# Antibody Fv variants against a Mesorhizobium DUF982 domain-containing protein

Target, the DUF982 domain-containing protein: MTKKSFGRPVPILVGLGFPRHVENIWQAYDVLNEWPSRGPAHKAAFDACRAGLADEVDAETVRAAFEAFARKAGILAHDVAAEIPAGTNPTAVRDVG

Starting Fv, with the heavy and light chains each numbered sequentially: VH: QLQLQESGPGLVKPSETLTLTCTVSGGSISTRGQLYVWIRQPPGKGLEWIGHIDSSGSANYNPSLKSRVTVSVDTSKNQFSLKLNSVAATDTALYYCARIRIGVRSGGEYIWGQGTLVTVSS VL: QSALTQPASVSGSPGQSITISCTGTSSVSELYVVISWYQQHPGKAPELMIYKDSERPSGVSDRFSGSKSGNTASLTISGLQAEDEADYYCSSYLLDNHEVFGGGTKLTVL

Here is the predicted structure of the unmutated complex.
């Protein structure tokens, strides 16, 4: 059986804004099944999850597609929270908000 | 309709252990996508988050209380519990249990119990 | 004390609009993600009024609105009514799933 766990969780915001850490293909699939709209990013992530569950692609391929979906849907916790990376970039502004 | 009810002692002596139980009715505590929460409020003061436990059994605690607190679930009784060790007068408060839904489609669903007053006194 | 700072009290007259602020303190290097607001009448459990900065749960009057700019969130109550007199708390989750409440604001309707 191929690995279904992600190397690093994908933190998404659910409910009141609770950070849920999506850790594997099963959890990502559950999120996508509950999602109300079906744009291109959703379809790509959904198809990747199904392929991963069928042992056709590895878990990291699924993770990348799911993260892209979460970013497009505006629920990726890191994109909503402002971050200043260690190496300061003069054009990078911490989004406090 | 889901309802939560706190139960436990109203009076606890200093240095003893406080145990409170929250009974869930109108729904199953085993249902996924839920977070079960303990919050307290000292008389005349603000709300303080104590900790929570999710449907998988993963718990998180307020760092200021972490050394003394445990939250647990008993699925056979449809209950979750708070244990707070070595209580002092500063632990006198109104204790609330609550449930939030943390599913993807969950919006604004936060259900509180009525609260139970616990007094720590000799 | 609290990582979320609120004024201790605010007041307004019936029909006015008032705003309650909630500011993240600089002692935490990570940003609070989104803010919730709770209303609490005396002797009752808190009730959720706003979540995810500006969303209203079903059943909450549109007189209540939320916004966030920088590290400060605001709850605005328009058309102030006597029943709005209560304590108001902001709260947030941190990325490690800890929950934080602000110290609370007492709203008086004069």
């Amino acid at each position: 059986m191929t690995k279904k766990s992600f190397g690093r969780p994908v933190p998404i915001l659910v409910g009141l804004g609770f950070p849920r850490h999506v850790e594997n293909i099963w959890q990502a699939y559950d999120v996508l099944n509950e999602w109300p709209s079906r744009g291109p990013a959703h379809k790509a992530a959904f198809d990747a999850c199904r392929a991963g569950l069928a042992d056709e692609v590895d878990a990291e391929t699924v993770r990348a597609a799911f993260e892209a979906f979460a970013r497009k849907a505006g629920i990726l916790a890191h994109d909503v929270a402002a971050e200043i990376p260690a190496g300061t970039n003069p054009t990078a502004v911490r989004d406090v908000g | 309709q889901l309802q939560l009810q706190e139960s436990g002692p109203g009076l606890v002596k200093p240095s003893e252990t406080l145990t409170l139980t929250c009974t869930v009715s109108g729904g199953s505590i085993s249902t996924r996508g839920q977070l079960y929460v303990w919050i307290r409020q000292p008389p005349g003061k603000g709300l303080e988050w104590i900790g929570h436990i999710d449907s998988s059994g993963s718990a998180n605690y307020n760092p200021s209380l972490k050394s003394r607190v445990t939250v647990s679930v008993d699925t056979s009784k449809n209950q979750f519990s708070l244990k707070l060790n070595s209580v002092a007068a500063t632990d006198t408060a109104l204790y609330y249990c609550a449930r939030i839904r943390i599913g993807v489609r969950s919006g604004g669903e936060y259900i509180w119990g009525q609260g139970t007053l616990v007094t720590v006194s000799s | 004390q609290s990582a979320l700072t609120q004024p201790a009290s605010v007041s307004g007259s019936p029909g006015q609009s008032i705003t309650i602020s909630c500011t993240g303190t600089s002692s935490v290097s990570e940003l609070y993600v989104v803010i919730s607001w709770y209303q609490q009448h005396p002797g009752k459990a808190p009730e959720l009024m706003i979540y995810k900065d500006s969303e209203r749960p079903s059943g909450v009057s549109d007189r209540f609105s939320g916004s966030k700019s920088g590290n400060t969130a605001s709850l605005t109550i328009s058309g102030l009514q006597a029943e709005d007199e209560a304590d108001y708390y902001c709260s947030s989750y941190l990325l490690d799933n800890h929950e934080v409440f602000g110290g609370g604001t007492k709203l008086t309707v004069l």

All structures and binding effects described here are computed, not measured.

## Light V33M

Light V33, in CDR-L1, rests against target L13 and V80. Changing it to methionine probably leaves the Fv binding about as tightly, so the starting design remains the baseline. The longer side chain keeps L13 and trades V80 for P19, apparently an even exchange of nonpolar contacts.

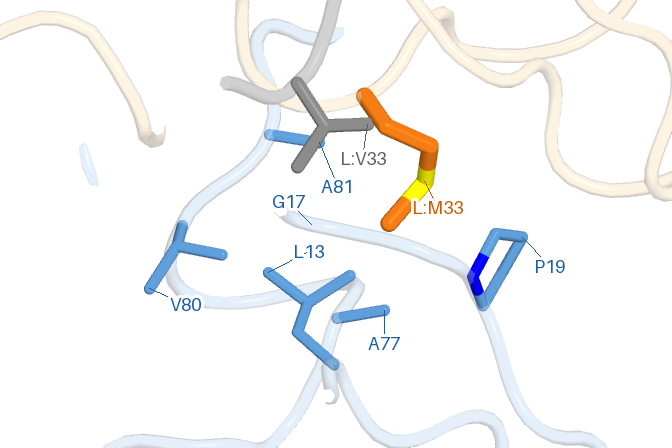
Light V33M, with the old side chain in gray, the new one in orange, and target residues including L13, P19 and V80 in blue. Each close-up shows one of several predicted models, with close polar atoms joined by dashes; the text counts only contacts that most of the models share.

## Light V33T

The same valine beside target L13 and V80 now becomes threonine. In the prediction this improves on the baseline, and the change is carried forward. Threonine keeps L13 and hydrogen-bonds to the target's G17 backbone. The V80 contact goes, as do those of light V34 with G17 and light K52 with L16. The likely advantage is a valine-like shape with a hydroxyl that can satisfy a backbone polar group.

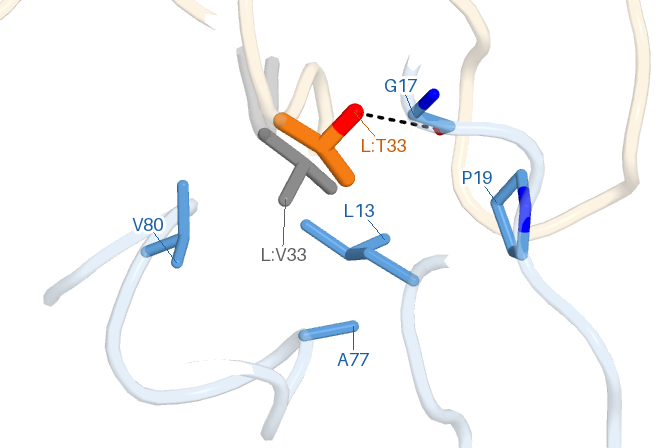
Light V33T near target L13, G17 and V80, with the old binder laid onto the new pose.

## Heavy G108A and light N97G

Heavy G108 in CDR-H3 grazes target L16, while light N97 in CDR-L3 lies against F18 and hydrogen-bonds to the P19 backbone. What alanine and glycine at these respective positions produce is tighter predicted binding, and both join the baseline. The Fv repositions, with heavy A108 against L16 and light G97 only brushing F18 and P19. The added methyl may bury the leucine better, or removing the asparagine may let the Fv settle; this variant cannot separate the two.

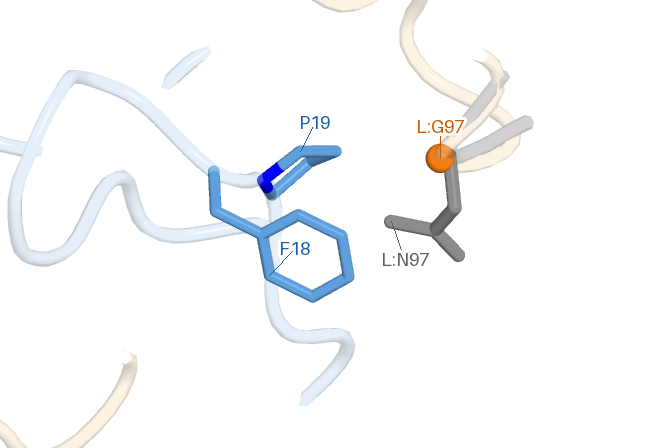
Light N97G beside target F18 and P19, with the old binder superposed on the new pose.

## Heavy R32H and light G97F

Heavy R32 in CDR-H1, now only just reaching target D30, becomes histidine, and light G97, skimming F18 and P19, becomes phenylalanine. The pair probably leaves the Fv binding less tightly, and neither is kept. Light F97 meets target F18, P19 and H21, but the Fv moves, heavy H32 finds no lasting partner, and light Y32 loses a backbone hydrogen bond to target A82. Either bulk at light 97 or the loss of positive charge near D30 could be responsible.

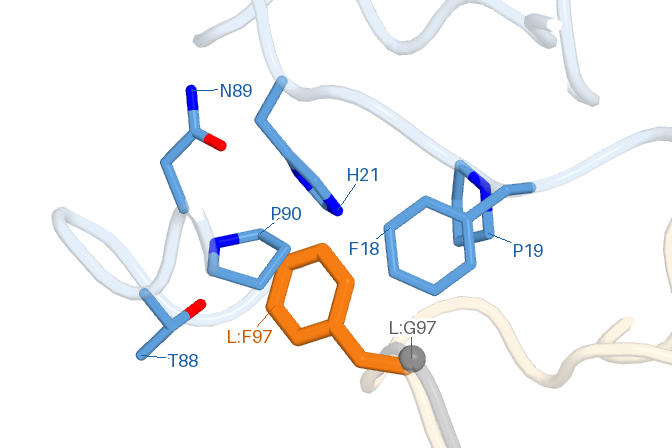
Light G97F near target F18, P19 and H21, with the old binder laid onto the new pose.

## Light L31R and light Y93F

Light L31 has no stable target contact in this baseline, whereas light Y93 in CDR-L3 lies against target F18 and P19. With arginine at 31 and phenylalanine at 93, the variant is predicted to be level with the baseline, which stands. The arginine is also unengaged. Phenylalanine holds both tyrosine contacts and adds G17, and light V34 picks up target L13. The tyrosine hydroxyl looks dispensable.

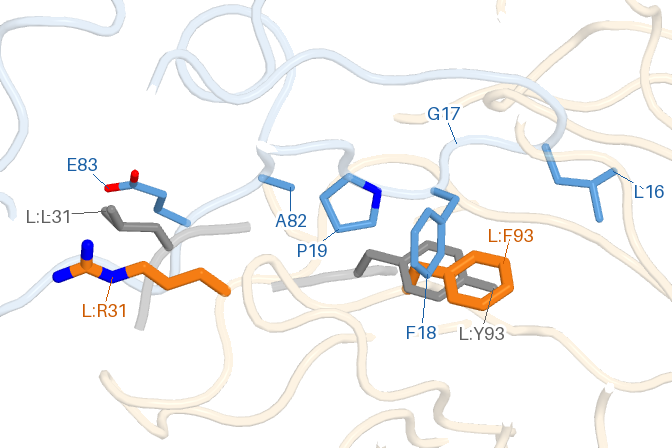
Light Y93F and light L31R, with target G17, F18, P19, A82 and E83.

## Heavy R105K and light L94Y

Heavy R105 makes glancing contact with target E34, as light L94 does with P19. Changing them to lysine and tyrosine produces essentially unaltered predicted binding, and neither is adopted. Both new side chains stay just as peripheral, which may explain the indifference. Heavy R32 regains a salt bridge to target D30, without evident net benefit.

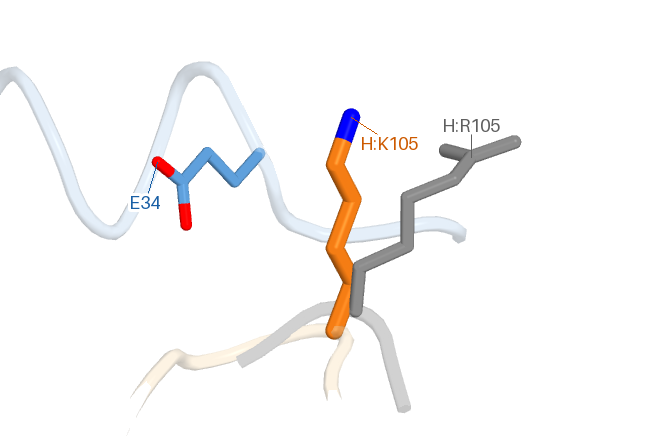
Heavy R105K beside target E34.

## Heavy G33Y, heavy Y36W and light H98Q

This variant puts tyrosine at heavy G33, tryptophan at heavy Y36 and glutamine at light H98, all positions with no persistent target contact. Together they probably leave the Fv binding more tightly, and all three enter the baseline. Heavy Y33 lies against target R20, and heavy I102 gains contact with V14, while heavy W36 and light Q98 stay off the target. An aromatic ring against arginine is a plausible source of the gain, though indirect effects of the other changes cannot be excluded.

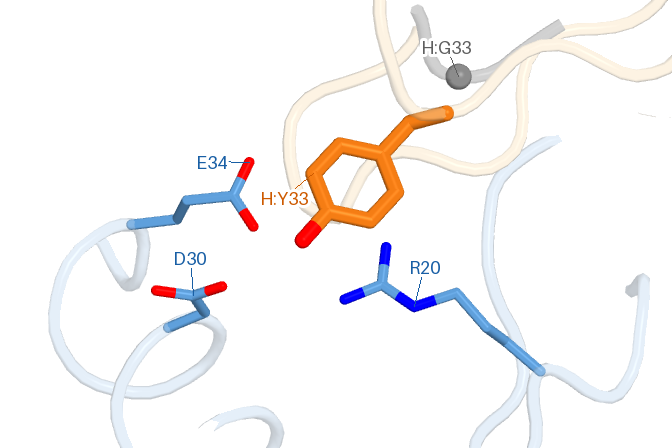
Heavy G33Y with target R20, D30 and E34.

## Light Y93H

Light Y93, the ring against target F18 and P19, becomes histidine. The prediction is a large regression from the baseline, so tyrosine stays. Histidine touches the same residues, so the contacts alone do not explain the drop. Presumably its smaller, more polar ring covers this hydrophobic patch poorly and costs more to take out of water.

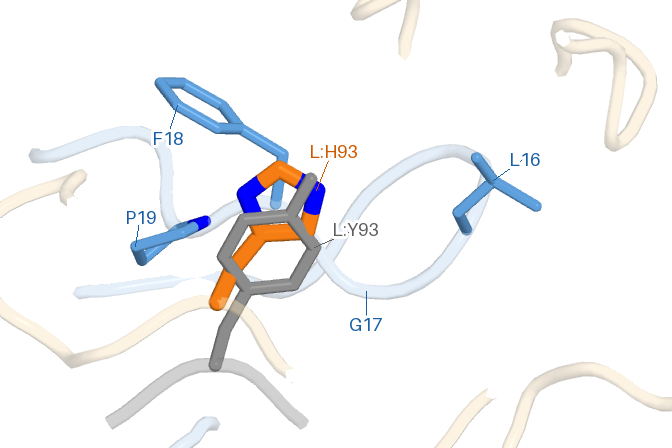
Light Y93H with target L16, G17, F18 and P19.

## Heavy R105L and light S29Q

Heavy R105 now hydrogen-bonds to the backbone of target E34, and light S29 has no regular partner. What leucine and glutamine produce here is much the same predicted binding, so the baseline holds. Leucine exchanges the hydrogen bond for nonpolar contact with target P36, perhaps a fair trade, and glutamine merely brushes E83 and I84.

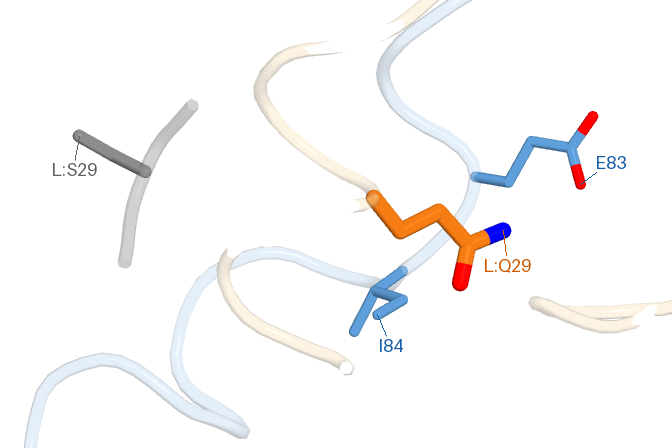
Light S29Q near target E83 and I84, with the old binder superposed on the new pose.

## Heavy V104I and light Y32L

Heavy V104 in CDR-H3 nestles among target V31, E34 and W35, while light Y32 skims A81 and A82. Changing them to isoleucine and leucine probably leaves binding about as tight, and neither is carried forward. Isoleucine keeps the valine's partners, and light L32 grazes only A81. The site around heavy 104 seems to accept an extra carbon without rewarding it.

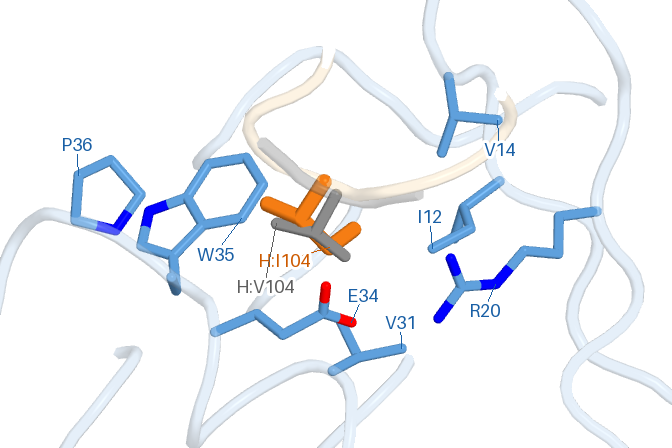
Heavy V104I among target residues including V31, E34 and W35.

## Heavy V104Y and light S36F

Here tyrosine replaces heavy V104 against target V31, E34 and W35, and phenylalanine replaces light S36, which scarcely reaches L16. The variant is predicted to fall behind the baseline and is set aside.

Tyrosine keeps the valine's partners, adds V14 and hydrogen-bonds to R20, while phenylalanine covers L16 and G17. The Fv moves and gains further contacts at target G15 and L16. However, heavy Y33 leaves R20, and heavy I102 loses both V14 and its backbone hydrogen bond to R20. One or both rings may push the heavy loops out of an arrangement worth more than the added contacts.

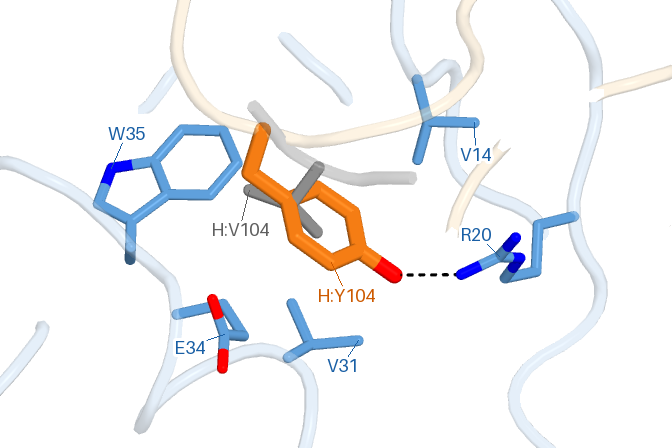
Heavy V104Y with target V14, R20, V31, E34 and W35.

## Heavy Y33W, heavy V104E and light S26F

Heavy Y33, against target R20, becomes tryptophan; heavy V104, among V31, E34 and W35, becomes glutamate; and the unengaged light S26 becomes phenylalanine. The combination produces weaker predicted binding, and the baseline stays.

Tryptophan spreads over target R20, D30, V31 and E34. Glutamate gives up V31, touches W35 and P36, and hydrogen-bonds to the G15 backbone and, through its own backbone, to E34. Light F26 remains unengaged. Again the Fv moves and heavy I102 loses its hold on V14 and R20. A carboxylate near target E34 may be unfavorable, although the larger ring could also be the cause.

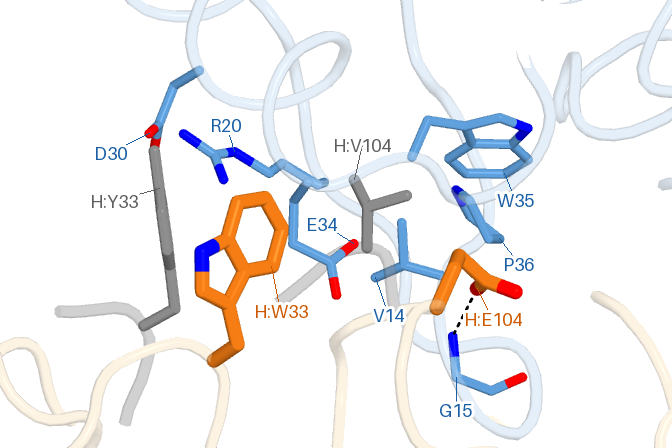
Heavy V104E and heavy Y33W, with target G15, R20, D30, E34, W35 and P36.

## Light V28W

Light V28 in CDR-L1 makes no sustained contact with the target. Tryptophan here probably leaves the Fv binding about as tightly, and valine is retained. The indole finds no partner either, the likely reason it matters so little. Nearby, light T33 touches target P19 and recovers its hydrogen bond to the G17 backbone, which had lapsed in the baseline.

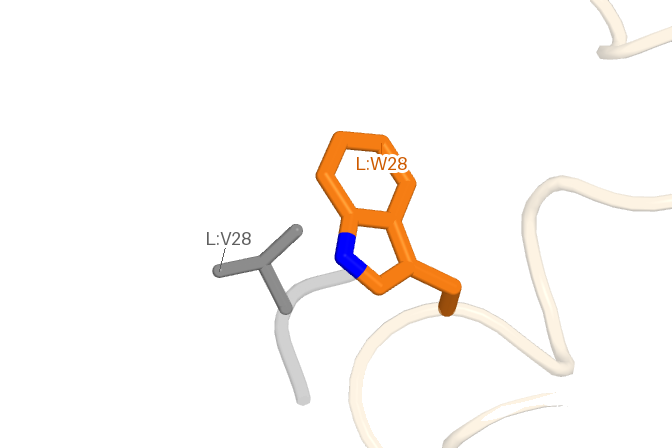
Light V28W, with the old binder laid onto the new pose and no target residue near enough to draw.

## Light Y93W

Tryptophan now replaces light Y93 against target F18 and P19. The prediction shows no real difference from the baseline, which keeps its tyrosine. The indole preserves both contacts and extends to L16 and G17. Taken with phenylalanine and histidine, this suggests that a largely hydrophobic ring matters here and that further area adds little.

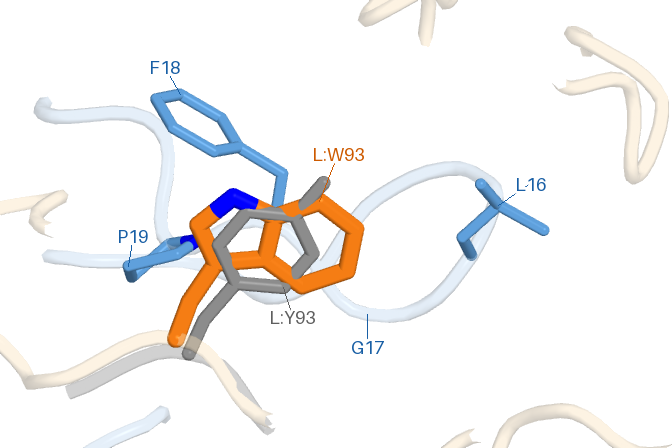
Light Y93W with target L16, G17, F18 and P19.

## Heavy Q34N, light L31R and light Y93F

Light L31R and Y93F return, joined by heavy Q34N. In this baseline heavy Q34 is off the target, light L31 touches E83, and light Y93 covers F18 and P19. What the three produce is essentially unaltered predicted binding, and none is kept. The Fv shifts, neither heavy N34 nor light R31 engages, and phenylalanine holds F18 and P19. The E83 contact appears as expendable as the tyrosine hydroxyl.

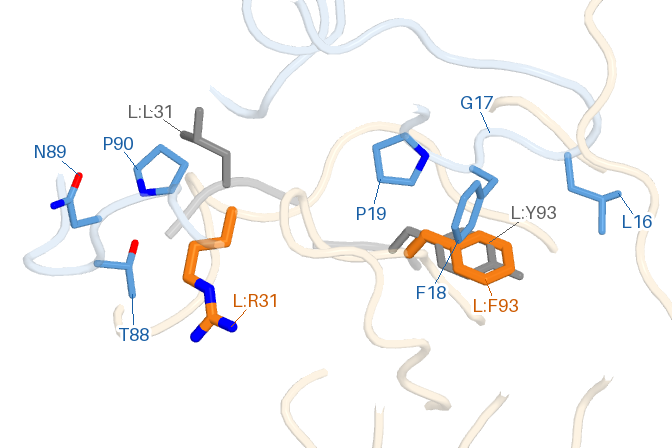
Light Y93F and light L31R, with target residues including L16, G17, F18 and P19.

## The best design and what the target favors

The best design carries heavy G33Y, Y36W and G108A with light V33T, N97G and H98Q. It is predicted to bind far better than the start, with a confidently modelled interface.

Its sequence: VH: QLQLQESGPGLVKPSETLTLTCTVSGGSISTRYQLWVWIRQPPGKGLEWIGHIDSSGSANYNPSLKSRVTVSVDTSKNQFSLKLNSVAATDTALYYCARIRIGVRSGAEYIWGQGTLVTVSS VL: QSALTQPASVSGSPGQSITISCTGTSSVSELYTVISWYQQHPGKAPELMIYKDSERPSGVSDRFSGSKSGNTASLTISGLQAEDEADYYCSSYLLDGQEVFGGGTKLTVL

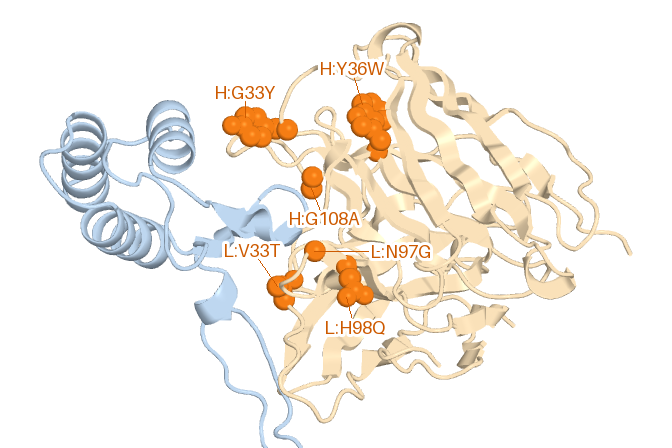
The whole final complex, with the target in pale blue, the binder in pale orange and the side chains that differ from the start as orange spheres.

The predictions favor hydrophobic cover for the target's L16 to P19 segment. Heavy I100 and Y110 and light L48 and Y51 surround L16, while heavy L35, H52 and I102 meet F18. Light 93, over F18 and P19, does well with tyrosine, phenylalanine or tryptophan. Beside target L13, light 33 prefers threonine to valine or methionine, even though its hydrogen bond comes and goes.

Toward the target's D30 to E34 helix, they favor valine or isoleucine at heavy 104, with heavy R32 pairing with D30, heavy Y33 against R20, and the heavy I102 backbone bonded to that same arginine. Alanine at heavy 108 and glycine at light 97 also suit the model. These preferences come from combined changes, so each is less certain.

The clearest thing to avoid is histidine at light 93. Variants with tyrosine or glutamate at heavy 104, or phenylalanine at light 97 alongside heavy R32H, are also predicted to bind more weakly. Each adds contacts while moving the Fv and breaking existing ones, so the predictions favor extra bulk only where the established interface survives it.